# Antibody Fv design against a Coriobacteriia nitroreductase domain-containing protein

The binder covered a largely polar surface of this nitroreductase domain-containing protein: a helix near the N-terminus, the loop following it, and a loop near the C-terminus. All structures were computed, and effects on binding were inferred from their interface scores rather than measured.

Target: MKTNETIKTILARRSVRSFTDEPIAREDLEAIVACGPWAPSGMNRQEWTFTVVPDRKRIAVLAGVIGEVLGREGYDMYCPAAIVIVSHVKESPWGKQDDSCAMENMMLAATSLGIGSVWINQLEGICDNARIRAQLDAFGIPEDHEVHGLAALGYAADDLRVPVRKDVIRWVE

Starting Fv: VH: QVQLVQSGAEVKKPGSSVKVSCKASGGIDFNYYLSWVRQAPGQGLEWMGGIPRLNGPANYAQKFQGRVTITADESTSTAYMELSSLRSEDTAVYYCARSRGLNRTRLAIWGQGTMVTVSS VL: DIQMTQSPSTLSASVGDRVTITCRASRDVFNVLAWYQQKPGKAPKLLIYLASKLQSGVPSRFSGSGSGTEFTLTISSLQPDDFATYYCQQNNGRYPYTFGGGTKVEIK

Predicted starting complex, target first:
């Protein structure tokens, strides 16, 4: 298979669910989040906002509120070093698609820097719960935005192996 | 099981260079970190540098910056460490060591070591 | 560079003794610290990673603790196989990785 640094990065990305205590350097977080807005968006509307939370204590507070709202005791979002919340104008016709492309850009950027990531989906559908909304407002996320996902980021604490992939590629001859 | 097999011992003159190889056998792991560590006779361990397997420049200890080059050839599963401008103080056993994943503090797999002797 | 100060440099002990080795970093290394054992003529062997996690196949008499700048390796009851030299290593990603100077554990 033809390969280069970009293809290697795409093939190397894994969902990392265990992190060391090492913080991510500010310049690395800046590089990761900078990649998000360069994703394509529907009609180039770019109706998203990217919010970086590099403080573990604030992440733990958010995770605690999510856990209470969802009834998940001990929910900790895997204790990452940082998160990037992708928020989007409510009722956008391409909000999920746009944010998914932005999320993948950032996760690939993290992989290229040796930083692990995982998609956190637990905010989907609960952004207007009063307690959740208070947390999002405290981060400065616009009142008219919702969250379809966030990236949890950190240095991997566990070994990860090559997953088995299903044979799903067909060629039309 | 992954094994690291290093090239054989070398005797070098001051001012020359040496290139030590480290070949991995066994399973392939796309996400690993590799380090080169040396040990002078009767001395402690000294980290020289390392590479992330993916998309990153080699990182070197300041002491060796400008004299050491660490590279990898994925097609042969072989890493290399080249040290130039050799001095008698570079006489040491040189080890390659590898993680099984991205956890840089978990160098569980070590080569057998390569003795490099620098003498006139 | 981060200096790793390991103490003691040499330790005399008897089988059955509790042995404690310390490692101090000149700046914060969080929990990214490992402990290695080395016997003469052999490559180092990983004992502890992430300050306190026991490597597979390492006896439970070995334990690690600490975070930030202060770390310890403890052998709860020294065995004949444990007479060796021990090294800590920090892996803070912003700095070159460094080893401590080593602690030789000798038979008393």
């Amino acid at each position: 298979m033809k390969t280069n640094e970009t293809i290697k990065t795409i093939l190397a990305r894994r969902s990392v669910r265990s992190f060391t205590d090492e913080p991510i350097a500010r310049e690395d977080l800046e590089a990761i989040v900078a990649c998000g807005p360069w994703a394509p968006s529907g009609m180039n509307r770019q109706e998203w906002t990217f919010t970086v939370v590099p403080d573990r204590k604030r992440i733990a507070v958010l995770a605690g509120v999510i856990g209470e709202v969802l009834g998940r005791e001990g929910y900790d979002m895997y204790c990452p070093a940082a998160i990037v919340i992708v928020s989007h104008v409510k009722e956008s016709p391409w909000g999920k698609q746009d944010d998914s492309c932005a999320m993948e850009n950032m996760m690939l950027a993290a992989t290229s820097l040796g930083i692990g990531s995982v998609w956190i989906n637990q905010l989907e559908g609960i952004c207007d719960n009063a307690r959740i909304r208070a947390q999002l407002d405290a981060f400065g996320i616009p009142e008219d935005h919702e969250v379809h996902g966030l990236a949890a980021l950190g240095y991997a604490a566990d070994d990860l192996r090559v997953p088995v992939r299903k044979d799903v590629i067909r060629w039309v001859e | 099981q992954v094994q690291l097999v290093q090239s054989g011992a070398e005797v070098k003159k001051p001012g020359s260079s040496v290139k030590v190889s480290c070949k991995a056998s066994g399973g392939i792991d796309f996400n690993y970190y590799l380090s080169w560590v040396r040990q002078a006779p009767g001395q402690g361990l000294e980290w020289m540098g390392g590479i992330p397997r993916l998309n990153g420049p080699a990182n070197y200890a300041q002491k060796f910056q400008g004299r050491v080059t660490i590279t990898a050839d994925e097609s042969t599963s072989t890493a290399y460490m080249e040290l130039s401008s050799l001095r008698s103080e570079d006489t040491a056993v040189y080890y390659c060591a590898r993680s099984r994943g991205l956890n840089r503090t978990r160098l569980a797999i070590w080569g057998q070591g390569t003795m490099v002797t620098v003498s006139s | 560079d981060i200096q790793m100060t390991q103490s003691p440099s040499t330790l005399s002990a008897s089988v059955g003794d509790r042995v404690t080795i310390t490692c101090r970093a000149s700046r914060d290394v969080f929990n990214v610290l490992a402990w290695y054992q080395q016997k003469p003529g052999k490559a180092p062997k990983l004992l502890i990673y992430l300050a306190s996690k026991l490597q597979s196949g390492v006896p439970s008499r070995f334990s690690g603790s600490g975070s930030g700048t202060e770390f310890t390796l403890t052998i709860s009851s020294l065995q004949p196989d444990d007479f060796a030299t021990y090294y800590c290593q920090q892996n803070n990603g912003r700095y070159p990785y460094t080893f401590g100077g080593g602690t030789k554990v000798e038979i008393k």

Numbering is sequential along each chain. Binder residues are marked VH or VL, and unmarked residues belong to the target. Each variant was built from, and compared with, the best design so far.

## 1. VH D29->Y and VL N31->V

This pair was predicted to be very harmful and was dropped. In CDR-H1, VH D29 had only grazed L160, while VL N31 in CDR-L1 had hydrogen-bonded to the backbone of D21. Valine's side chain cannot make that bond, but without a reliable pose, neither substitution could be singled out.

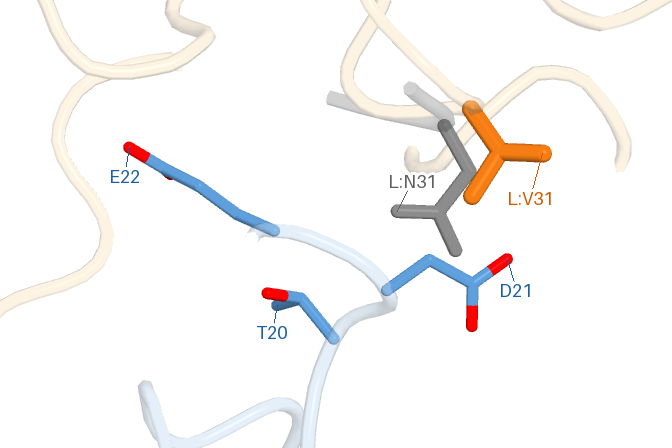
VL N31->V laid onto the earlier pose near T20, D21 and E22, with the old side chain gray, the new one orange and target residues blue. Only one of the repeated predictions is pictured each time, with dashes for its possible hydrogen bonds; a bond that most other predictions lack is treated as absent in the text.

## 2. VH L54->V and VH N103->R

The predicted effect was strongly negative, and the complex could not be modelled with confidence. VH L54 in CDR-H2 had rested against helix residues K8 and A12, and VH N103 in CDR-H3 had hydrogen-bonded to the A157 backbone. Valine's shorter reach or arginine's bulk may have disturbed these contacts.

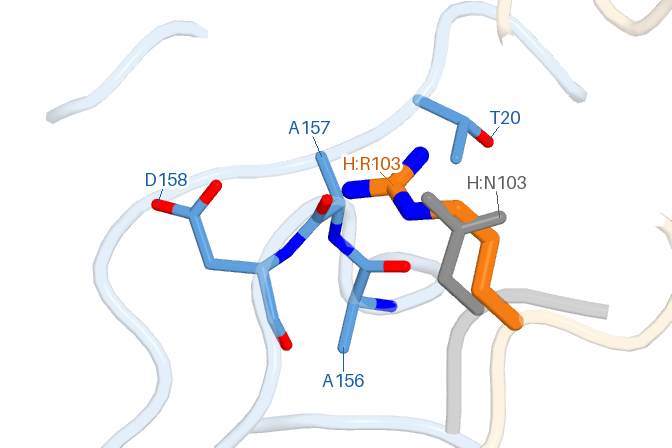
VH N103->R laid onto the earlier pose near T20 and A156 to D158.

## 3. VH D29->S and VH L34->I

These CDR-H1 substitutions were far inferior by the score, with no dependable pose. VH D29 had scarcely reached L160 and VH L34 had no stable target contact, so the contacts did not explain the loss.

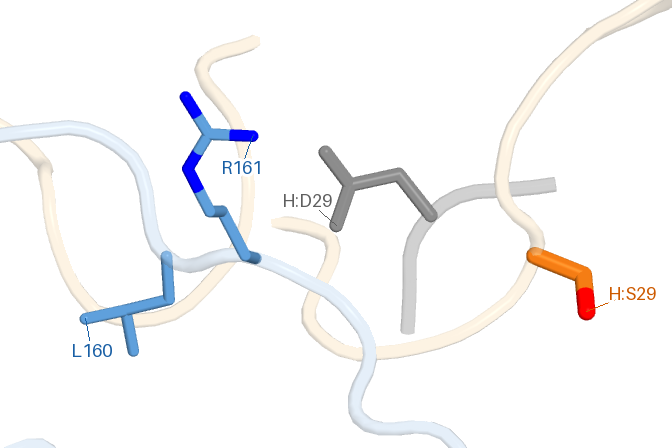
VH D29->S with L160 and R161.

## 4. VH L102->W and VL R94->F

Together these were predicted to do considerable harm, leaving the binder's placement uncertain. Tryptophan added bulk where VH L102 had just brushed A156, and phenylalanine removed the charge behind a CDR-L3 salt bridge to E27. Either could have mattered.

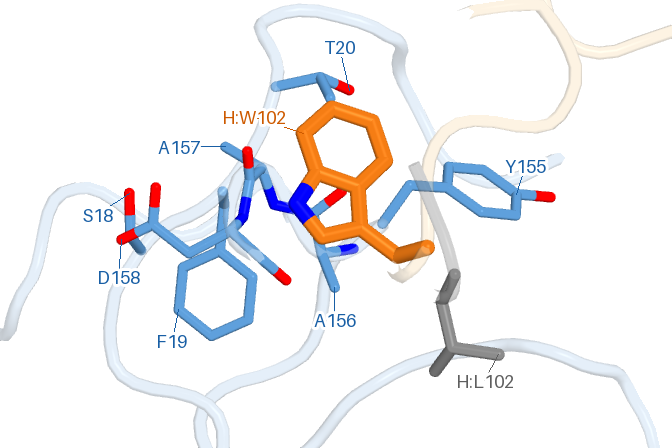
VH L102->W laid onto the earlier pose near S18 to T20 and Y155 to D158.

## 5. VH L54->Q and VH R100->Y

This variant was far inferior by the score, so the starting design remained in place. Glutamine made the contact with K8 and A12 more polar, while tyrosine removed a CDR-H3 positive charge beside acidic D159. No trustworthy pose emerged to test either explanation.

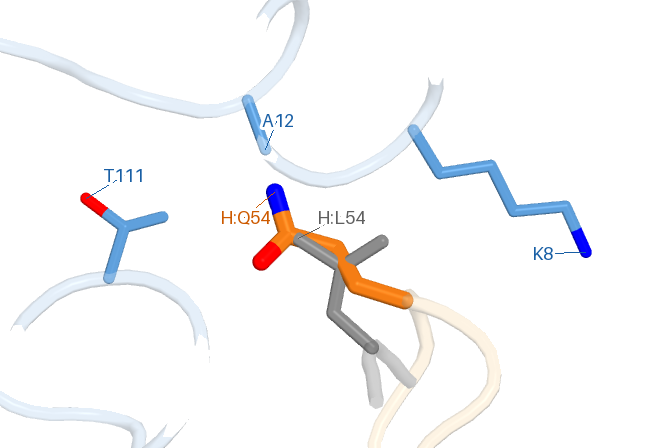
VH L54->Q laid onto the earlier pose near K8, A12 and T111.

## 6. VL F30->Y

This substitution was predicted to be helpful and was carried forward. Tyrosine lay against D21, E22 and P23 as phenylalanine had, and neighboring VL V32 gained contact with E22. Its hydroxyl may suit this acidic surface, although no new hydrogen bond appeared.

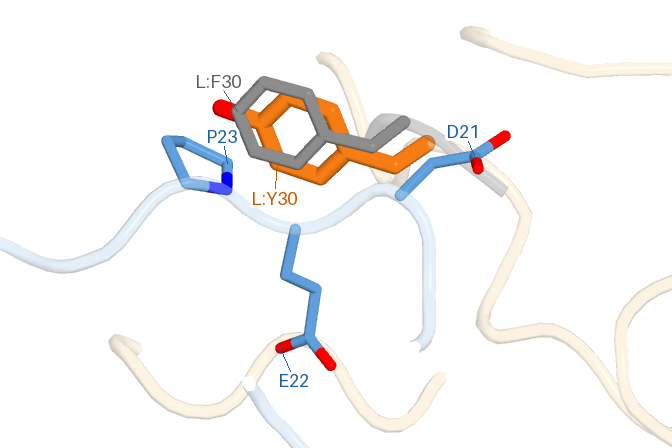
VL F30->Y with D21, E22 and P23.

## 7. VL N92->T and VL G93->S

The predicted effect of this CDR-L3 pair was strongly positive, and both were kept. Threonine settled against E22, which asparagine had hardly reached. Serine preserved glycine's backbone hydrogen bond to E22, added another to that residue and contacted Y155, plausibly because a small hydroxyl fits beside the carboxylate. Farther away, VH R53 gained bonds to E5 and T9. The variant did not separate the two contributions.

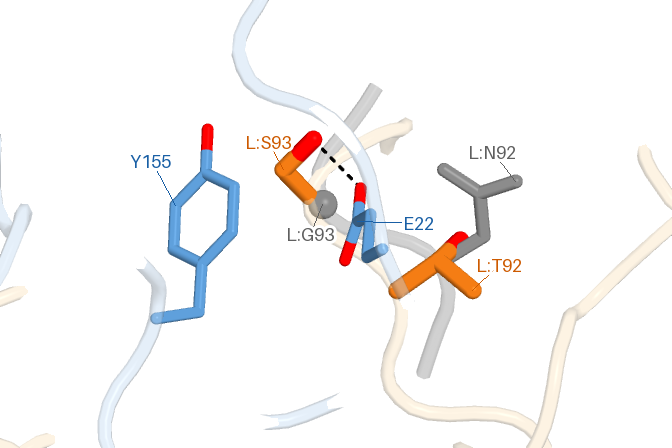
VL N92->T and VL G93->S with E22 and Y155.

## 8. VL Y49->R and VL T92->N

This combination was predicted to be very harmful and was discarded. At framework position VL 49, arginine exchanged a marginal contact with A157 for a salt bridge to D158, and the restored asparagine still touched E22. However, VH R53 lost its bonds to E5 and T9, and VH N103 its bond to D159. A new salt bridge did not guarantee a better interface.

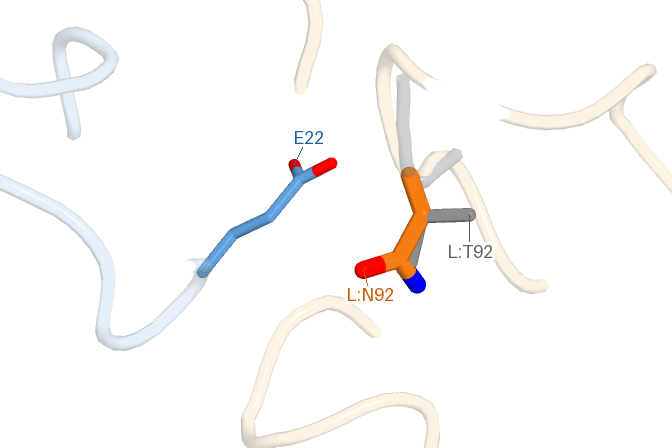
VL T92->N with E22.

## 9. VH N31->E and VH L107->M

Superior by the score, this variant became the best design so far. VH N31 had leaned on A12. In a shifted pose, glutamate formed a salt bridge with R14, contacted L160 and V162, and made a backbone-to-backbone hydrogen bond with L160, while VH R53 let go of E5 and T9. Position VH 107 had no stable target contact before or after, so charge pairing with R14 was the likelier, though unisolated, cause.

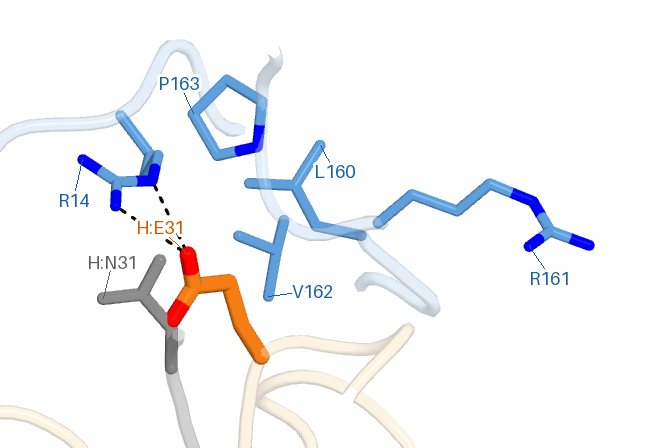
VH N31->E with R14 and L160 to P163, the old binder laid onto the new pose.

## 10. VH I28->Y and VH L54->I

The predicted effect was negative, and neither was kept. Tyrosine in CDR-H1 only skimmed V162, as isoleucine had. At VH 54, contact moved from L11 and A12 to K8 and A12, suggesting that leucine's shape may fit the helix better.

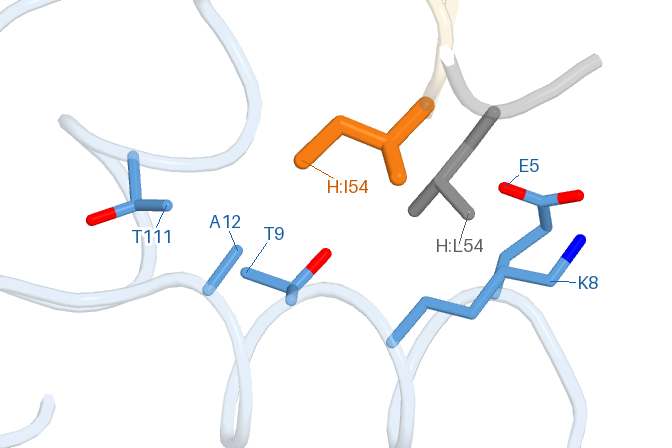
VH L54->I near E5, K8, T9 and A12, the old binder laid onto the new pose.

## 11. VH R53->E and VL S93->N

The pair was far inferior by the score. VH R53 in CDR-H2 had contacted V162 despite lying near the like-charged R14. Glutamate might have paired with R14, but the pose shifted and it found no lasting partner. VL N93 kept the backbone bond to E22 but lost serine's additional one.

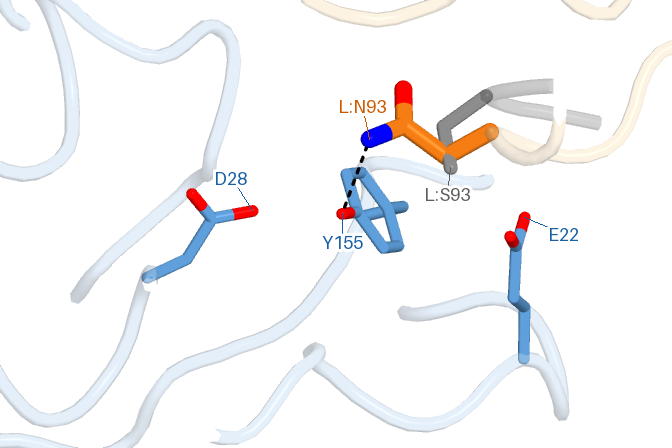
VL S93->N with E22, D28 and Y155.

## 12. VH E31->Y and VH R106->Y

These substitutions were predicted to be harmful and were dropped. The pose moved, VH Y31 retained none of glutamate's contacts, and VH Y106 in CDR-H3 merely brushed D159. Neutral rings could not replace the salt bridges to R14 and D159, which probably accounted for the loss.

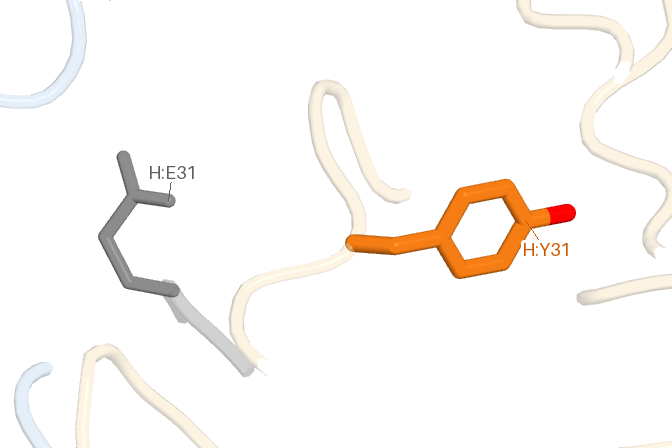
VH E31->Y, the old binder laid onto the new pose, with no target residue close enough to draw.

## 13. VL S93->N

Alone, this substitution had a negative predicted effect. Asparagine kept the backbone bond to E22 and gained a hydrogen bond to Y155, but gave up serine's additional bond to E22. The shorter hydroxyl side chain apparently suited the glutamate better.

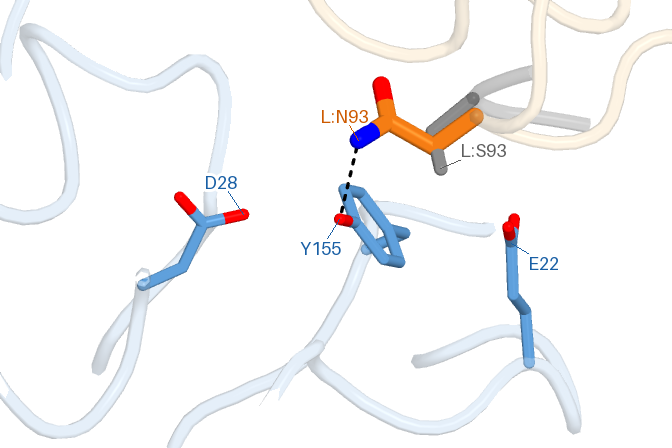
VL S93->N with E22, D28 and Y155.

## 14. VH R53->Y

Tyrosine here was inferior by the score. It removed the like charge near R14, but the pose shifted and contact with V162 disappeared, as in the glutamate variant. Arginine's long, flexible side chain may have been worth the electrostatic cost.

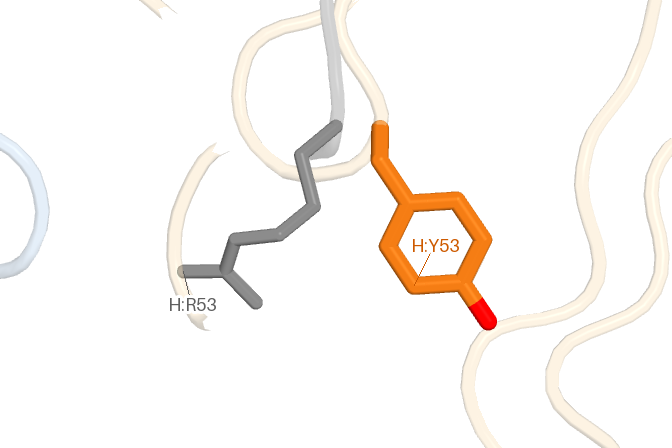
VH R53->Y, the old binder laid onto the new pose, with no target residue near enough to show.

## 15. VL Y30->V

This substitution was predicted to be harmful, so tyrosine stayed. Valine still met D21 and E22 but fell short of P23. Aromatic rings often stack well on proline, and both phenylalanine and tyrosine had reached it.

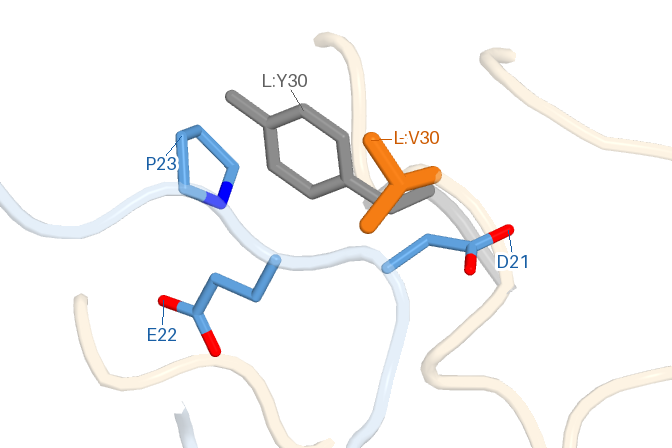
VL Y30->V with D21, E22 and P23.

## 16. VH D29->V and VH R104->E

The predicted effect was sharply negative. In the best design so far, VH D29 formed a salt bridge with R161 and a backbone hydrogen bond with V162, and valine lost both as the pose shifted. VH E104 in CDR-H3 also lost arginine's faint contacts with G114 and Y155. The broken salt bridge and the charge reversal near an acidic surface could each have contributed.

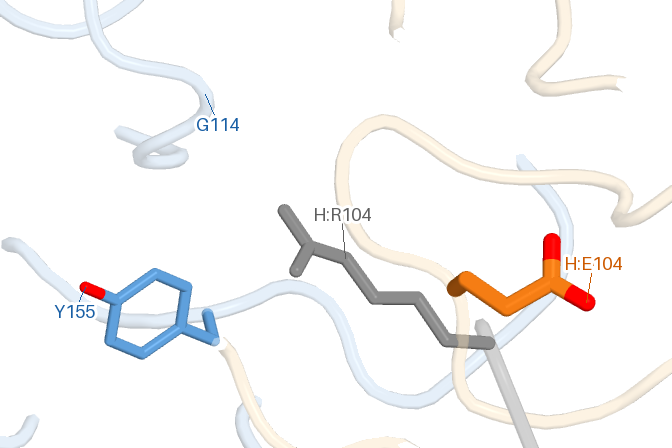
VH R104->E with G114 and Y155.

## 17. VL T92->Y

This variant was far inferior by the score and was discarded. Tyrosine lay against E22 just as threonine had, so the contacts did not explain the drop. The large ring may have been hard to accommodate in CDR-L3.

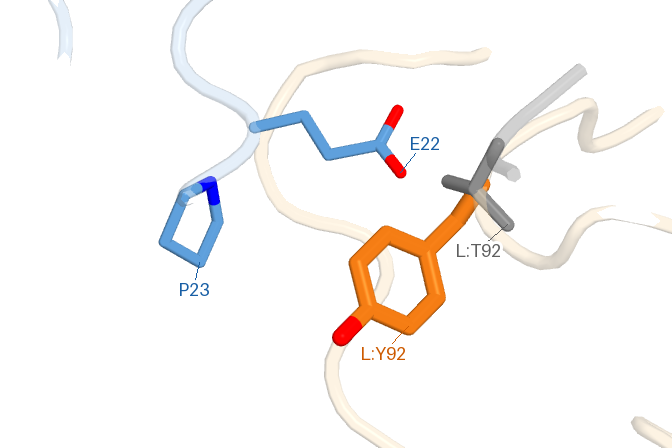
VL T92->Y with E22 and P23.

## The resulting design

Variant 9 was the best overall, far superior to the start by the score and with a confidently predicted interface. It carried VH N31->E, VH L107->M, VL F30->Y, VL N92->T and VL G93->S.

Final Fv: VH: QVQLVQSGAEVKKPGSSVKVSCKASGGIDFEYYLSWVRQAPGQGLEWMGGIPRLNGPANYAQKFQGRVTITADESTSTAYMELSSLRSEDTAVYYCARSRGLNRTRMAIWGQGTMVTVSS VL: DIQMTQSPSTLSASVGDRVTITCRASRDVYNVLAWYQQKPGKAPKLLIYLASKLQSGVPSRFSGSGSGTEFTLTISSLQPDDFATYYCQQNTSRYPYTFGGGTKVEIK

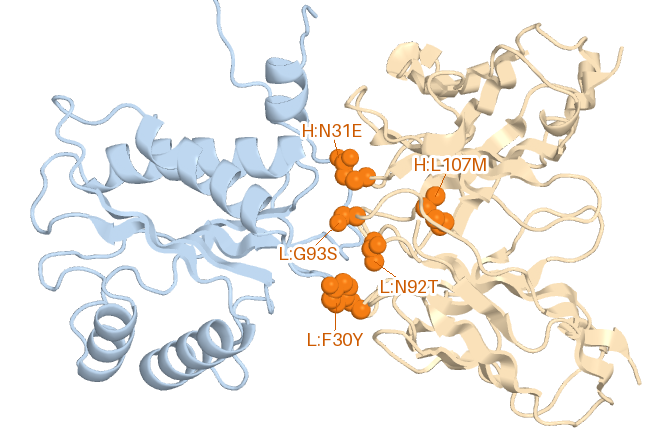
The final complex, with the target pale blue, the binder pale orange and the changed side chains as orange spheres.

## What this target wants from a binder

At D21, E22 and P23, the predictions favored an aromatic ring at VL 30, preferably tyrosine, and small hydroxyl side chains at VL 92 and VL 93, with serine bonding to E22. VL N31 supplied hydrogen bonds to D21.

On the heavy chain, they favored complementary charges: VH E31 against R14, VH D29 against R161 and VH R106 against D159. VH L54 covered L11 and A12, while VH L102 and VH N103 lined A156 to D158. Support for these positions came from contacts and paired substitutions, so their individual importance remained uncertain.

Single substitutions argued against valine at VL 30, tyrosine at VL 92, asparagine at VL 93 and tyrosine at VH 53. The predictions favored keeping VH R53 against V162, even with R14 nearby.